Reading an antibody interface on sigma 54 modulation protein

The starting design is an antibody Fv whose heavy-chain loops rest against helices and neighboring loops of the target, the sigma 54 modulation protein / S30EA ribosomal protein from Alphaproteobacteria. Nothing here rests on an affinity experiment: structures and outcomes alike are computed predictions.

Target: MLVQINTDNRVEGNEVANAAIEERLRERLSRFADRLTRVEVHVRDVDGDRNGGQGIAVSLEARPAGGQPIAVNDQAATVDSAVAGALRKAVDILDRSFAKQDAVR

Starting design: VH: EVQLVQSGAEVKKPGESLKISCKGSGYGFANSFIGWVRQMPGKGLEWMGIIYMPFVATRYSPSFQGQVTISADKSITTAYLQWSSLKASDTAMYYCARQKGRRGKLFEYWGQGTLVTVSS VL: DIVMTQTPLSSPVTLGQPASISCRSSQSLVDSNGYSYLSWLQQRPGQPPRLLIYKASNRLSGVPDRFSGSGAGTDFTLKISRVEAEDVGVYYCMQNLTDPRTFGGGTKVEIK

Numbering runs sequentially along each chain. Heavy-chain Phe33, Tyr52, Pro54 and Phe55 cover a largely nonpolar helical patch that includes target Val16, Ala17, Ala20, Ile21 and Val79, with heavy-chain Asn31 alongside. Heavy-chain Arg59, Lys74 and Arg102 form salt bridges with target Glu15, Asp80 and Asp45, respectively. Each mutant is made from, and compared with, the best design so far, called the template.

What happens on changing heavy-chain asparagine 31 to tryptophan? This CDR-H1 residue lies against target Ile56 and Thr78 and hydrogen-bonds to the backbone of Ala77 and Val79. The calculation strongly disfavors the mutant and finds no reliable placement for it. The bulky indole probably cannot fit where the small amide bonds.

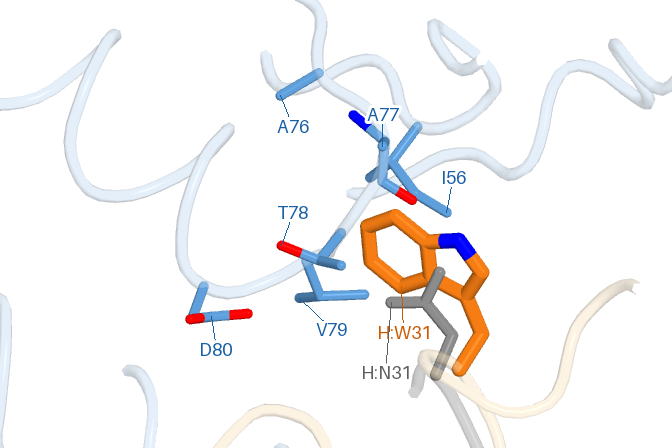
Heavy-chain asparagine 31 to tryptophan, with the old side chain gray, the new one orange, and target residues including Ile56, Ala77 and Val79 blue. The close-ups each come from a single predicted structure, whose polar contacts are dashed; only those that persist from model to model count as bonds in the text.

What of heavy-chain glycine 101 to phenylalanine and arginine 103 to glycine, in CDR-H3, with light-chain tyrosine 35 to asparagine, in CDR-L1? Gly101 grazes target Asn9, and the others make no lasting contact. The set is predicted to improve binding and becomes the template. Phe101 only brushes target Glu12 and the other two stay uninvolved, but heavy-chain Tyr27 gains a hydrogen bond to the target Gly48 backbone, and heavy-chain Ile50 meets target Val16. The benefit may be indirect, through loop shape, and no single mutation can be credited.

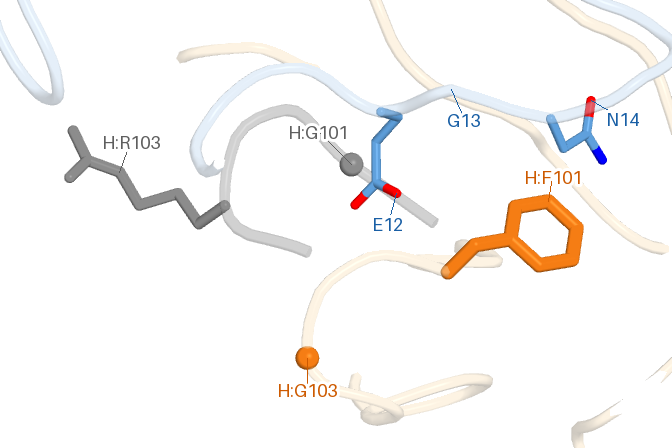
Heavy-chain glycine 101 to phenylalanine and arginine 103 to glycine, near target Glu12, Gly13 and Asn14.

How does heavy-chain phenylalanine 33 to leucine fare, when this CDR-H1 ring covers target Gly13, Asn14, Val16 and Ala17? It is predicted to be harmless, though no better, so the template stays. Leucine retains only Asn14, and heavy-chain Phe55 loses target Val79. The ring's wider reach apparently adds little.

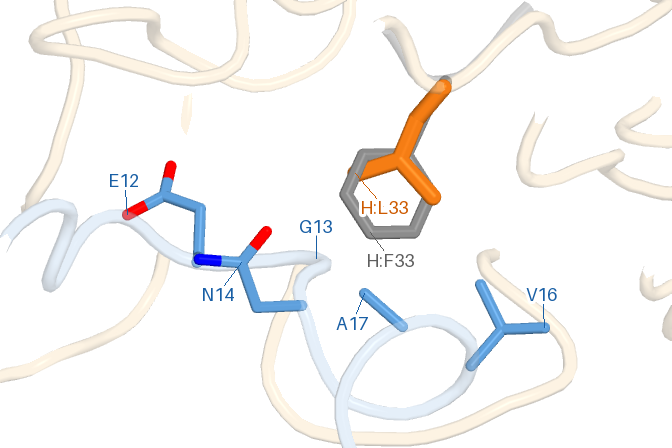
Heavy-chain phenylalanine 33 to leucine, beside target Asn14, Val16 and Ala17.

In CDR-H2, heavy-chain Pro54 rests on target Val79 and Asp80. What does proline 54 to arginine do? Predicted binding is far weaker, with no dependable model of the complex. Arginine might have paired with Asp80, but the site seems to suit a compact residue that constrains the loop.

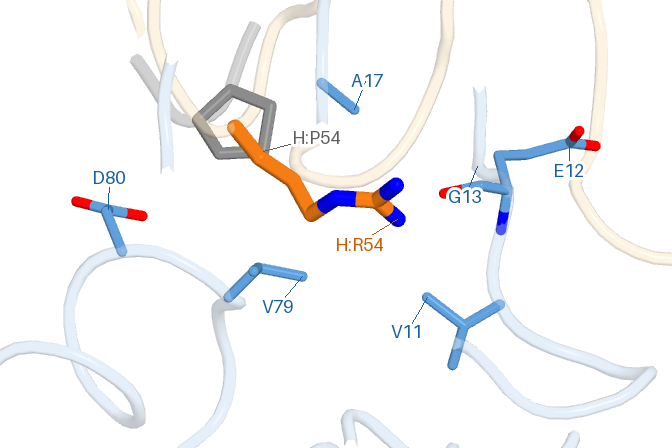
Heavy-chain proline 54 to arginine, with target Ala17, Val79 and Asp80.

What about heavy-chain asparagine 31 to leucine, at the position touching target Ile56 and Thr78 and bonding to the Ala77 and Val79 backbone? The modelled interaction gets much weaker. Leucine holds no steady contact, heavy-chain Tyr27 loses target Gly48 and Asp49, and heavy-chain Pro54 loses Val79, although heavy-chain Lys105 gains a hydrogen bond to target Glu12. Since leucine is close to asparagine in size, the missing amide is the likely cause.

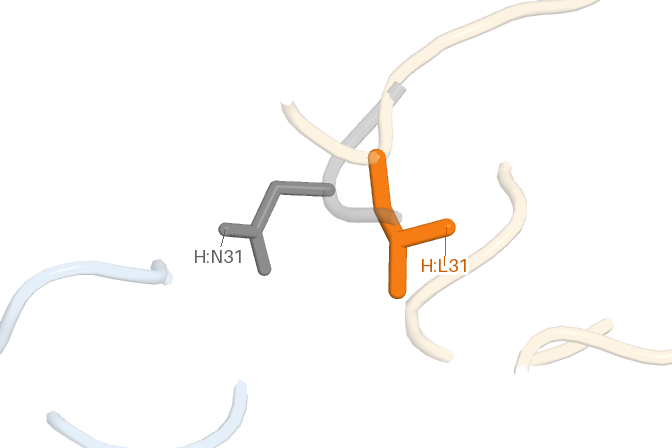
Close-up of heavy-chain asparagine 31 to leucine.

What follows from combining heavy-chain alanine 57 to valine, arginine 59 to glycine and arginine 102 to tryptophan? In CDR-H2, Ala57 skims target Val16 and Ala20 while Arg59 lies on Glu15 and Val16; in CDR-H3, Arg102 touches target Arg10. The combination is predicted to impair binding severely. Val57 meets target Ala20 and Trp102 spreads over Thr7, Asn9 and Val43 through Asp45, but Gly59 makes no contact, and heavy-chain Tyr27 and Ile50 lose interactions. The new packing may come at the expense of the existing fit, though no one mutation can be blamed.

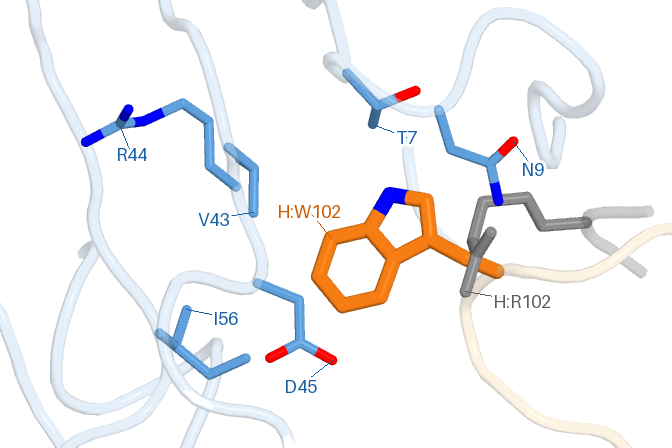
Heavy-chain arginine 102 to tryptophan, among target Thr7, Asn9, Val43 and Asp45.

How do heavy-chain tyrosine 27 to histidine and asparagine 31 to serine behave with light-chain aspartate 99 to asparagine? Tyr27, in CDR-H1, lines the target loop from Gly48 to Arg50, Asn31 bonds to the target backbone, and Asp99, in CDR-L3, has no regular partner. This mutant is heavily disfavored by the calculation, which cannot place it with confidence. Losing Asn31 is a plausible cause, given its earlier replacements, but is not isolated here.

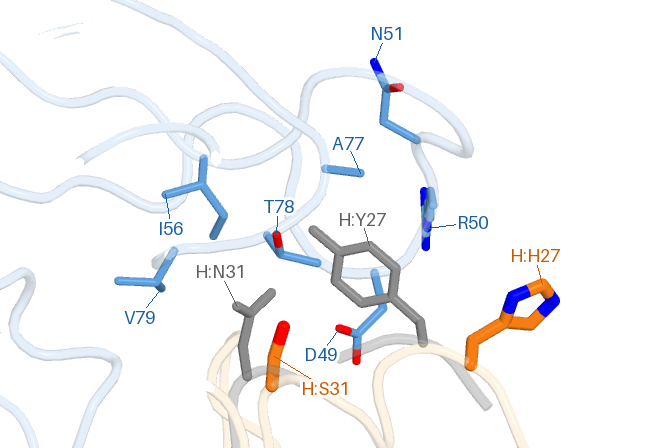
Heavy-chain asparagine 31 to serine and tyrosine 27 to histidine, with target Asp49, Arg50, Ile56 and Thr78.

What if the only mutation is heavy-chain tyrosine 27 to leucine, replacing the side chain that bonds to target Gly48 and touches Asp49 and Arg50? Predicted binding is about unchanged, and the template keeps tyrosine. Leucine settles against target Ala77, while heavy-chain Ile50 leaves target Val16. The tyrosine's loop contacts appear replaceable.

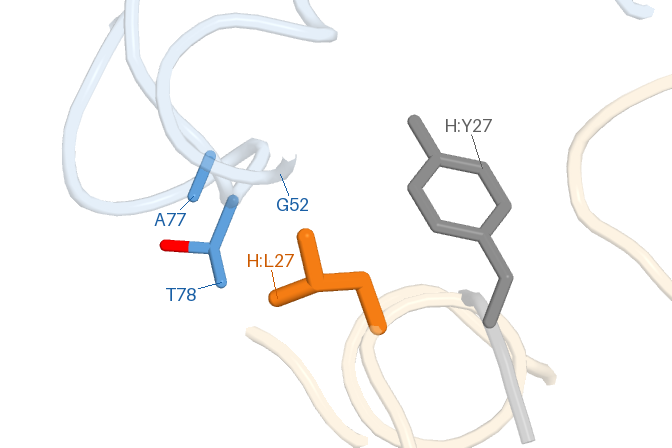
Heavy-chain tyrosine 27 to leucine, near target Gly52, Ala77 and Thr78.

Heavy-chain Tyr52, in CDR-H2, sits on target Val16 and Ala17. What comes of tyrosine 52 to phenylalanine? The modelled interaction gets stronger, and this mutant becomes the template. The ring keeps both neighbors and adds target Val79, while heavy-chain Tyr27 reaches target Gly52. Removing the hydroxyl probably spares the cost of burying a polar group against a nonpolar surface.

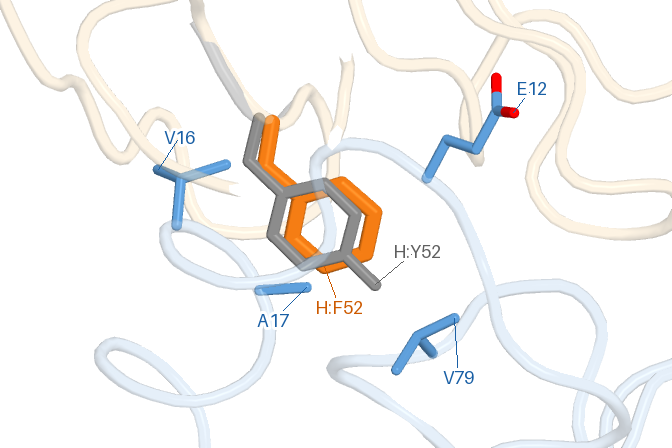
Heavy-chain tyrosine 52 to phenylalanine, beside target Val16, Ala17 and Val79.

What is the effect of heavy-chain phenylalanine 33 to histidine with light-chain serine 39 to arginine and asparagine 96 to arginine? Phe33 now covers target Val11, Asn14, Val16 and Ala17, Ser39 in CDR-L1 is unengaged, and Asn96 in CDR-L3 touches target Glu12. The calculation is essentially indifferent, so the template stands. Both arginines form salt bridges with target Glu12, and His33 and Arg96 hydrogen-bond to target Asn14. These polar gains may be offset by lost nonpolar packing and the cost of stripping water from charges.

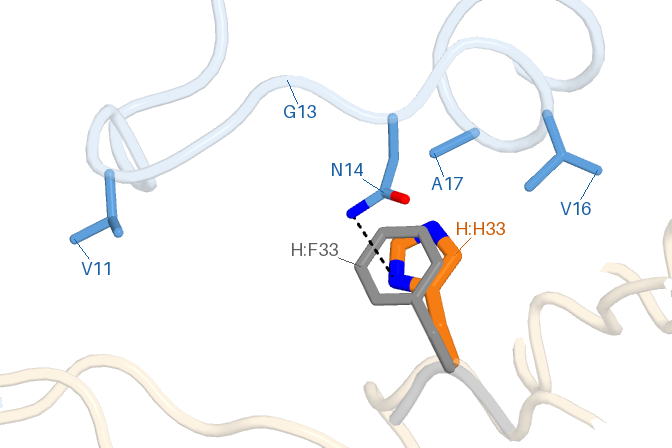
Heavy-chain phenylalanine 33 to histidine, with target Val11, Asn14, Val16 and Ala17.

Does light-chain asparagine 33 to glycine matter, at a CDR-L1 position with no persistent target contact? It is predicted to be neutral and is not kept. Glycine makes no contact either, suggesting that the position lies outside the working interface.

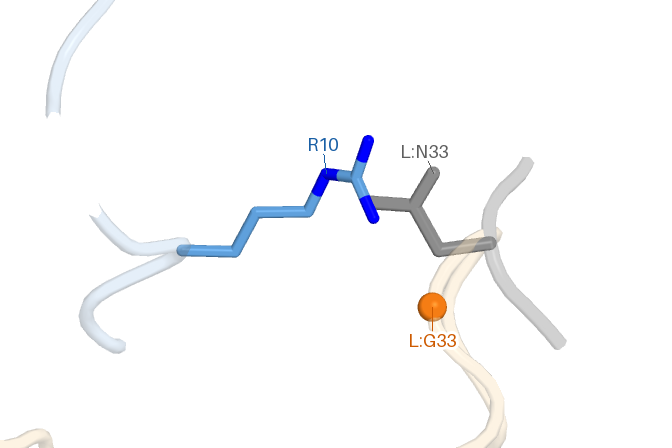
Light-chain asparagine 33 to glycine, with target Arg10.

What results from heavy-chain asparagine 31 to threonine and glutamine 99 to alanine, plus light-chain aspartate 99 to glycine? Asn31 bonds to the backbone of target Ala77 and Val79, Gln99 in CDR-H3 bonds to that of Glu12, and Asp99 bonds through its own backbone to target Glu15. Predicted binding is weaker. The antibody shifts: Thr31 touches only target Thr78, Ala99 has no partner, and Gly99 keeps its bond. Heavy-chain Phe101 and Arg102 gain contacts, apparently too little to make up for the losses, whose separate costs are unknown.

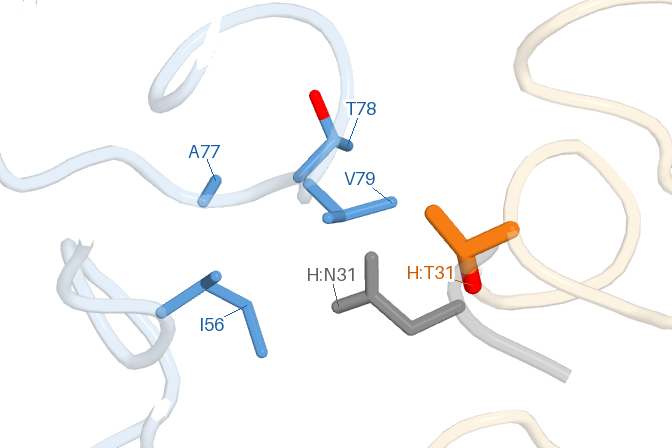
Heavy-chain asparagine 31 to threonine, by target Ile56, Ala77, Thr78 and Val79.

How does the template respond to heavy-chain proline 54 to methionine, arginine 59 to tryptophan and arginine 102 to asparagine? Pro54 touches target Val79 and Asp80, Arg59 touches Glu15 and Val16, and Arg102 now engages Asp8 and Asp45. The set is predicted to be very harmful, and no trustworthy arrangement emerges. The earlier proline replacement makes position 54 a suspect, but the other mutations may contribute.

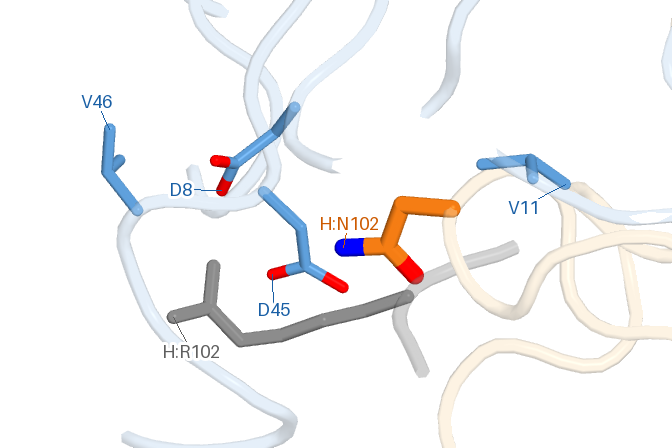
Heavy-chain arginine 102 to asparagine, near target Asp8, Val11 and Asp45.

And heavy-chain arginine 102 to serine alone? The arginine forms a salt bridge with target Asp8, lies against Asp45 and bonds to its backbone. The mutation is favored by the calculation and joins the template. Serine nestles against target Arg10, Val11 and Asp45 and hydrogen-bonds to Asp45, while heavy-chain Tyr27 leaves target Gly52. A short side chain may let CDR-H3 sit closer, outweighing the lost salt bridge.

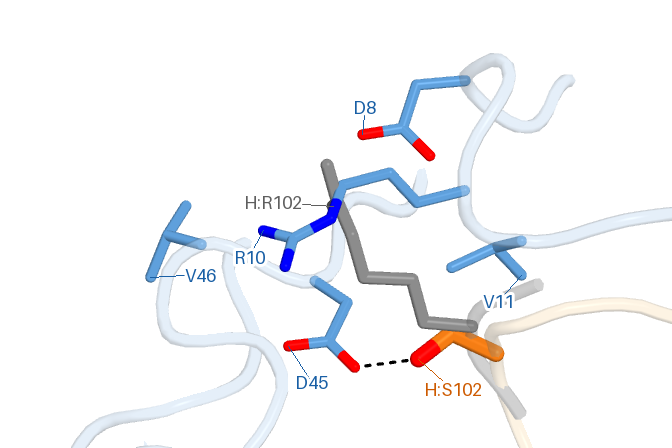
Heavy-chain arginine 102 to serine, among target Asp8, Arg10, Val11 and Asp45.

What do heavy-chain phenylalanine 52 to valine, proline 54 to leucine and phenylalanine 55 to asparagine do together? These CDR-H2 residues cover target Val16, Ala17, Ala20, Ile21 and Arg24 on one helix and Val79, Asp80 and Val83 on another. The modelled interaction gets far weaker, and the mutant has no convincing position on the target. The likely reason is the collective loss of a shaped, nonpolar surface.

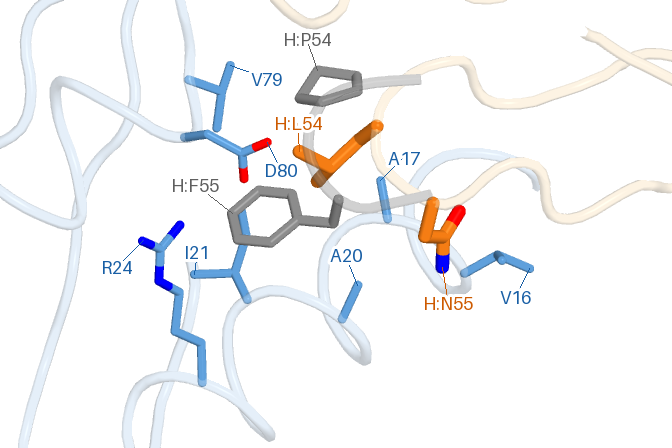
Heavy-chain phenylalanine 55 to asparagine and proline 54 to leucine, with target Ala20, Ile21, Arg24, Val79 and Asp80.

What about heavy-chain phenylalanine 33 to valine and lysine 100 to valine, with light-chain lysine 55 to phenylalanine? Phe33 touches target Asn14, Val16 and Ala17, Lys100 in CDR-H3 pairs with target Asp49, and Lys55 in CDR-L2 pairs with target Glu12. These mutations are predicted to impair binding greatly. Val33 hardly reaches the target, both salt bridges vanish, and light-chain Thr98 and Asp99 lose their hydrogen bonds to target Glu15. Since leucine is tolerated at position 33, the lost lysines may matter more, though this remains an inference.

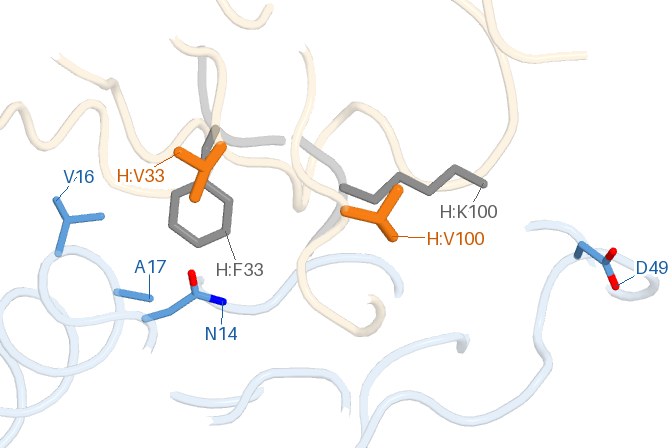
Heavy-chain phenylalanine 33 to valine and lysine 100 to valine, with target Asn14, Val16, Ala17 and Asp49.

Light-chain Asp99 bonds through its backbone to target Glu15, despite their like charges. How does aspartate 99 to glutamate fare? The calculation disfavors it. Glutamate lies against Glu15 without that bond, light-chain Thr98 also loses its bond to Glu15, and heavy-chain Lys100 loses target Asp49. The longer acid probably keeps the repulsion while disturbing the geometry that compensates for it.

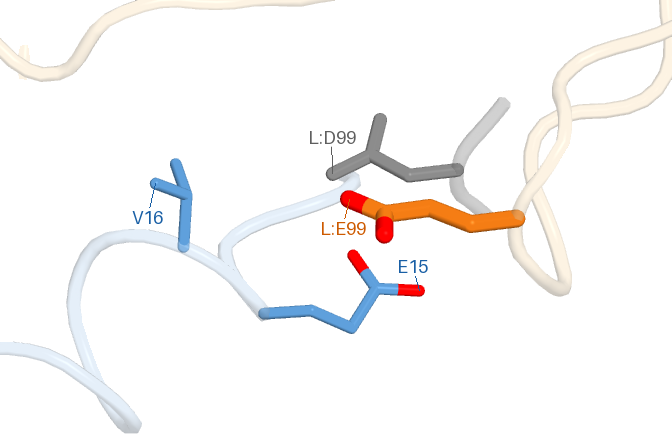
Light-chain aspartate 99 to glutamate, beside target Glu15 and Val16.

The best design overall carries heavy-chain tyrosine 52 to phenylalanine, glycine 101 to phenylalanine, arginine 102 to serine and arginine 103 to glycine, with light-chain tyrosine 35 to asparagine. Its predicted binding is far stronger than the starting design's, and its interface is modelled with confidence.

Final design: VH: EVQLVQSGAEVKKPGESLKISCKGSGYGFANSFIGWVRQMPGKGLEWMGIIFMPFVATRYSPSFQGQVTISADKSITTAYLQWSSLKASDTAMYYCARQKFSGGKLFEYWGQGTLVTVSS VL: DIVMTQTPLSSPVTLGQPASISCRSSQSLVDSNGNSYLSWLQQRPGQPPRLLIYKASNRLSGVPDRFSGSGAGTDFTLKISRVEAEDVGVYYCMQNLTDPRTFGGGTKVEIK

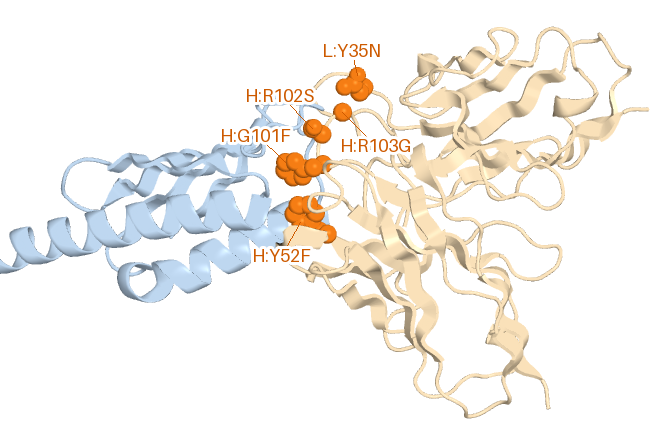
The final complex, with the target pale blue, the antibody pale orange, and side chains that differ from the start as orange spheres.

The predictions favor a nonpolar CDR-H2 surface over the target's helices, built from heavy-chain Phe52, Pro54 and Phe55, with phenylalanine preferred to tyrosine at 52. Beside it they favor the amide of heavy-chain Asn31, bonded to the backbone of target Ala77 and Val79.

In CDR-H3 they favor small, polar serine over arginine at 102. In the final model, heavy-chain Phe101 lies against target Val11, Val43, Ile56 and Val79, and heavy-chain Gly103 pairs backbone to backbone with target Arg10, though neither is tested alone. Around this core, heavy-chain Arg59, Lys74 and Lys100 and light-chain Lys55 meet target Glu15, Asp80, Asp49 and Glu12, respectively. Heavy-chain positions 27 and 33 each tolerate leucine.

The calculations argue against replacing heavy-chain Asn31 or Pro54, dismantling the CDR-H2 surface, or lengthening the acid facing target Glu15. Combinations that remove those surrounding positive charges are also disfavored, yet extra salt bridges or broader packing do not guarantee stronger predicted binding.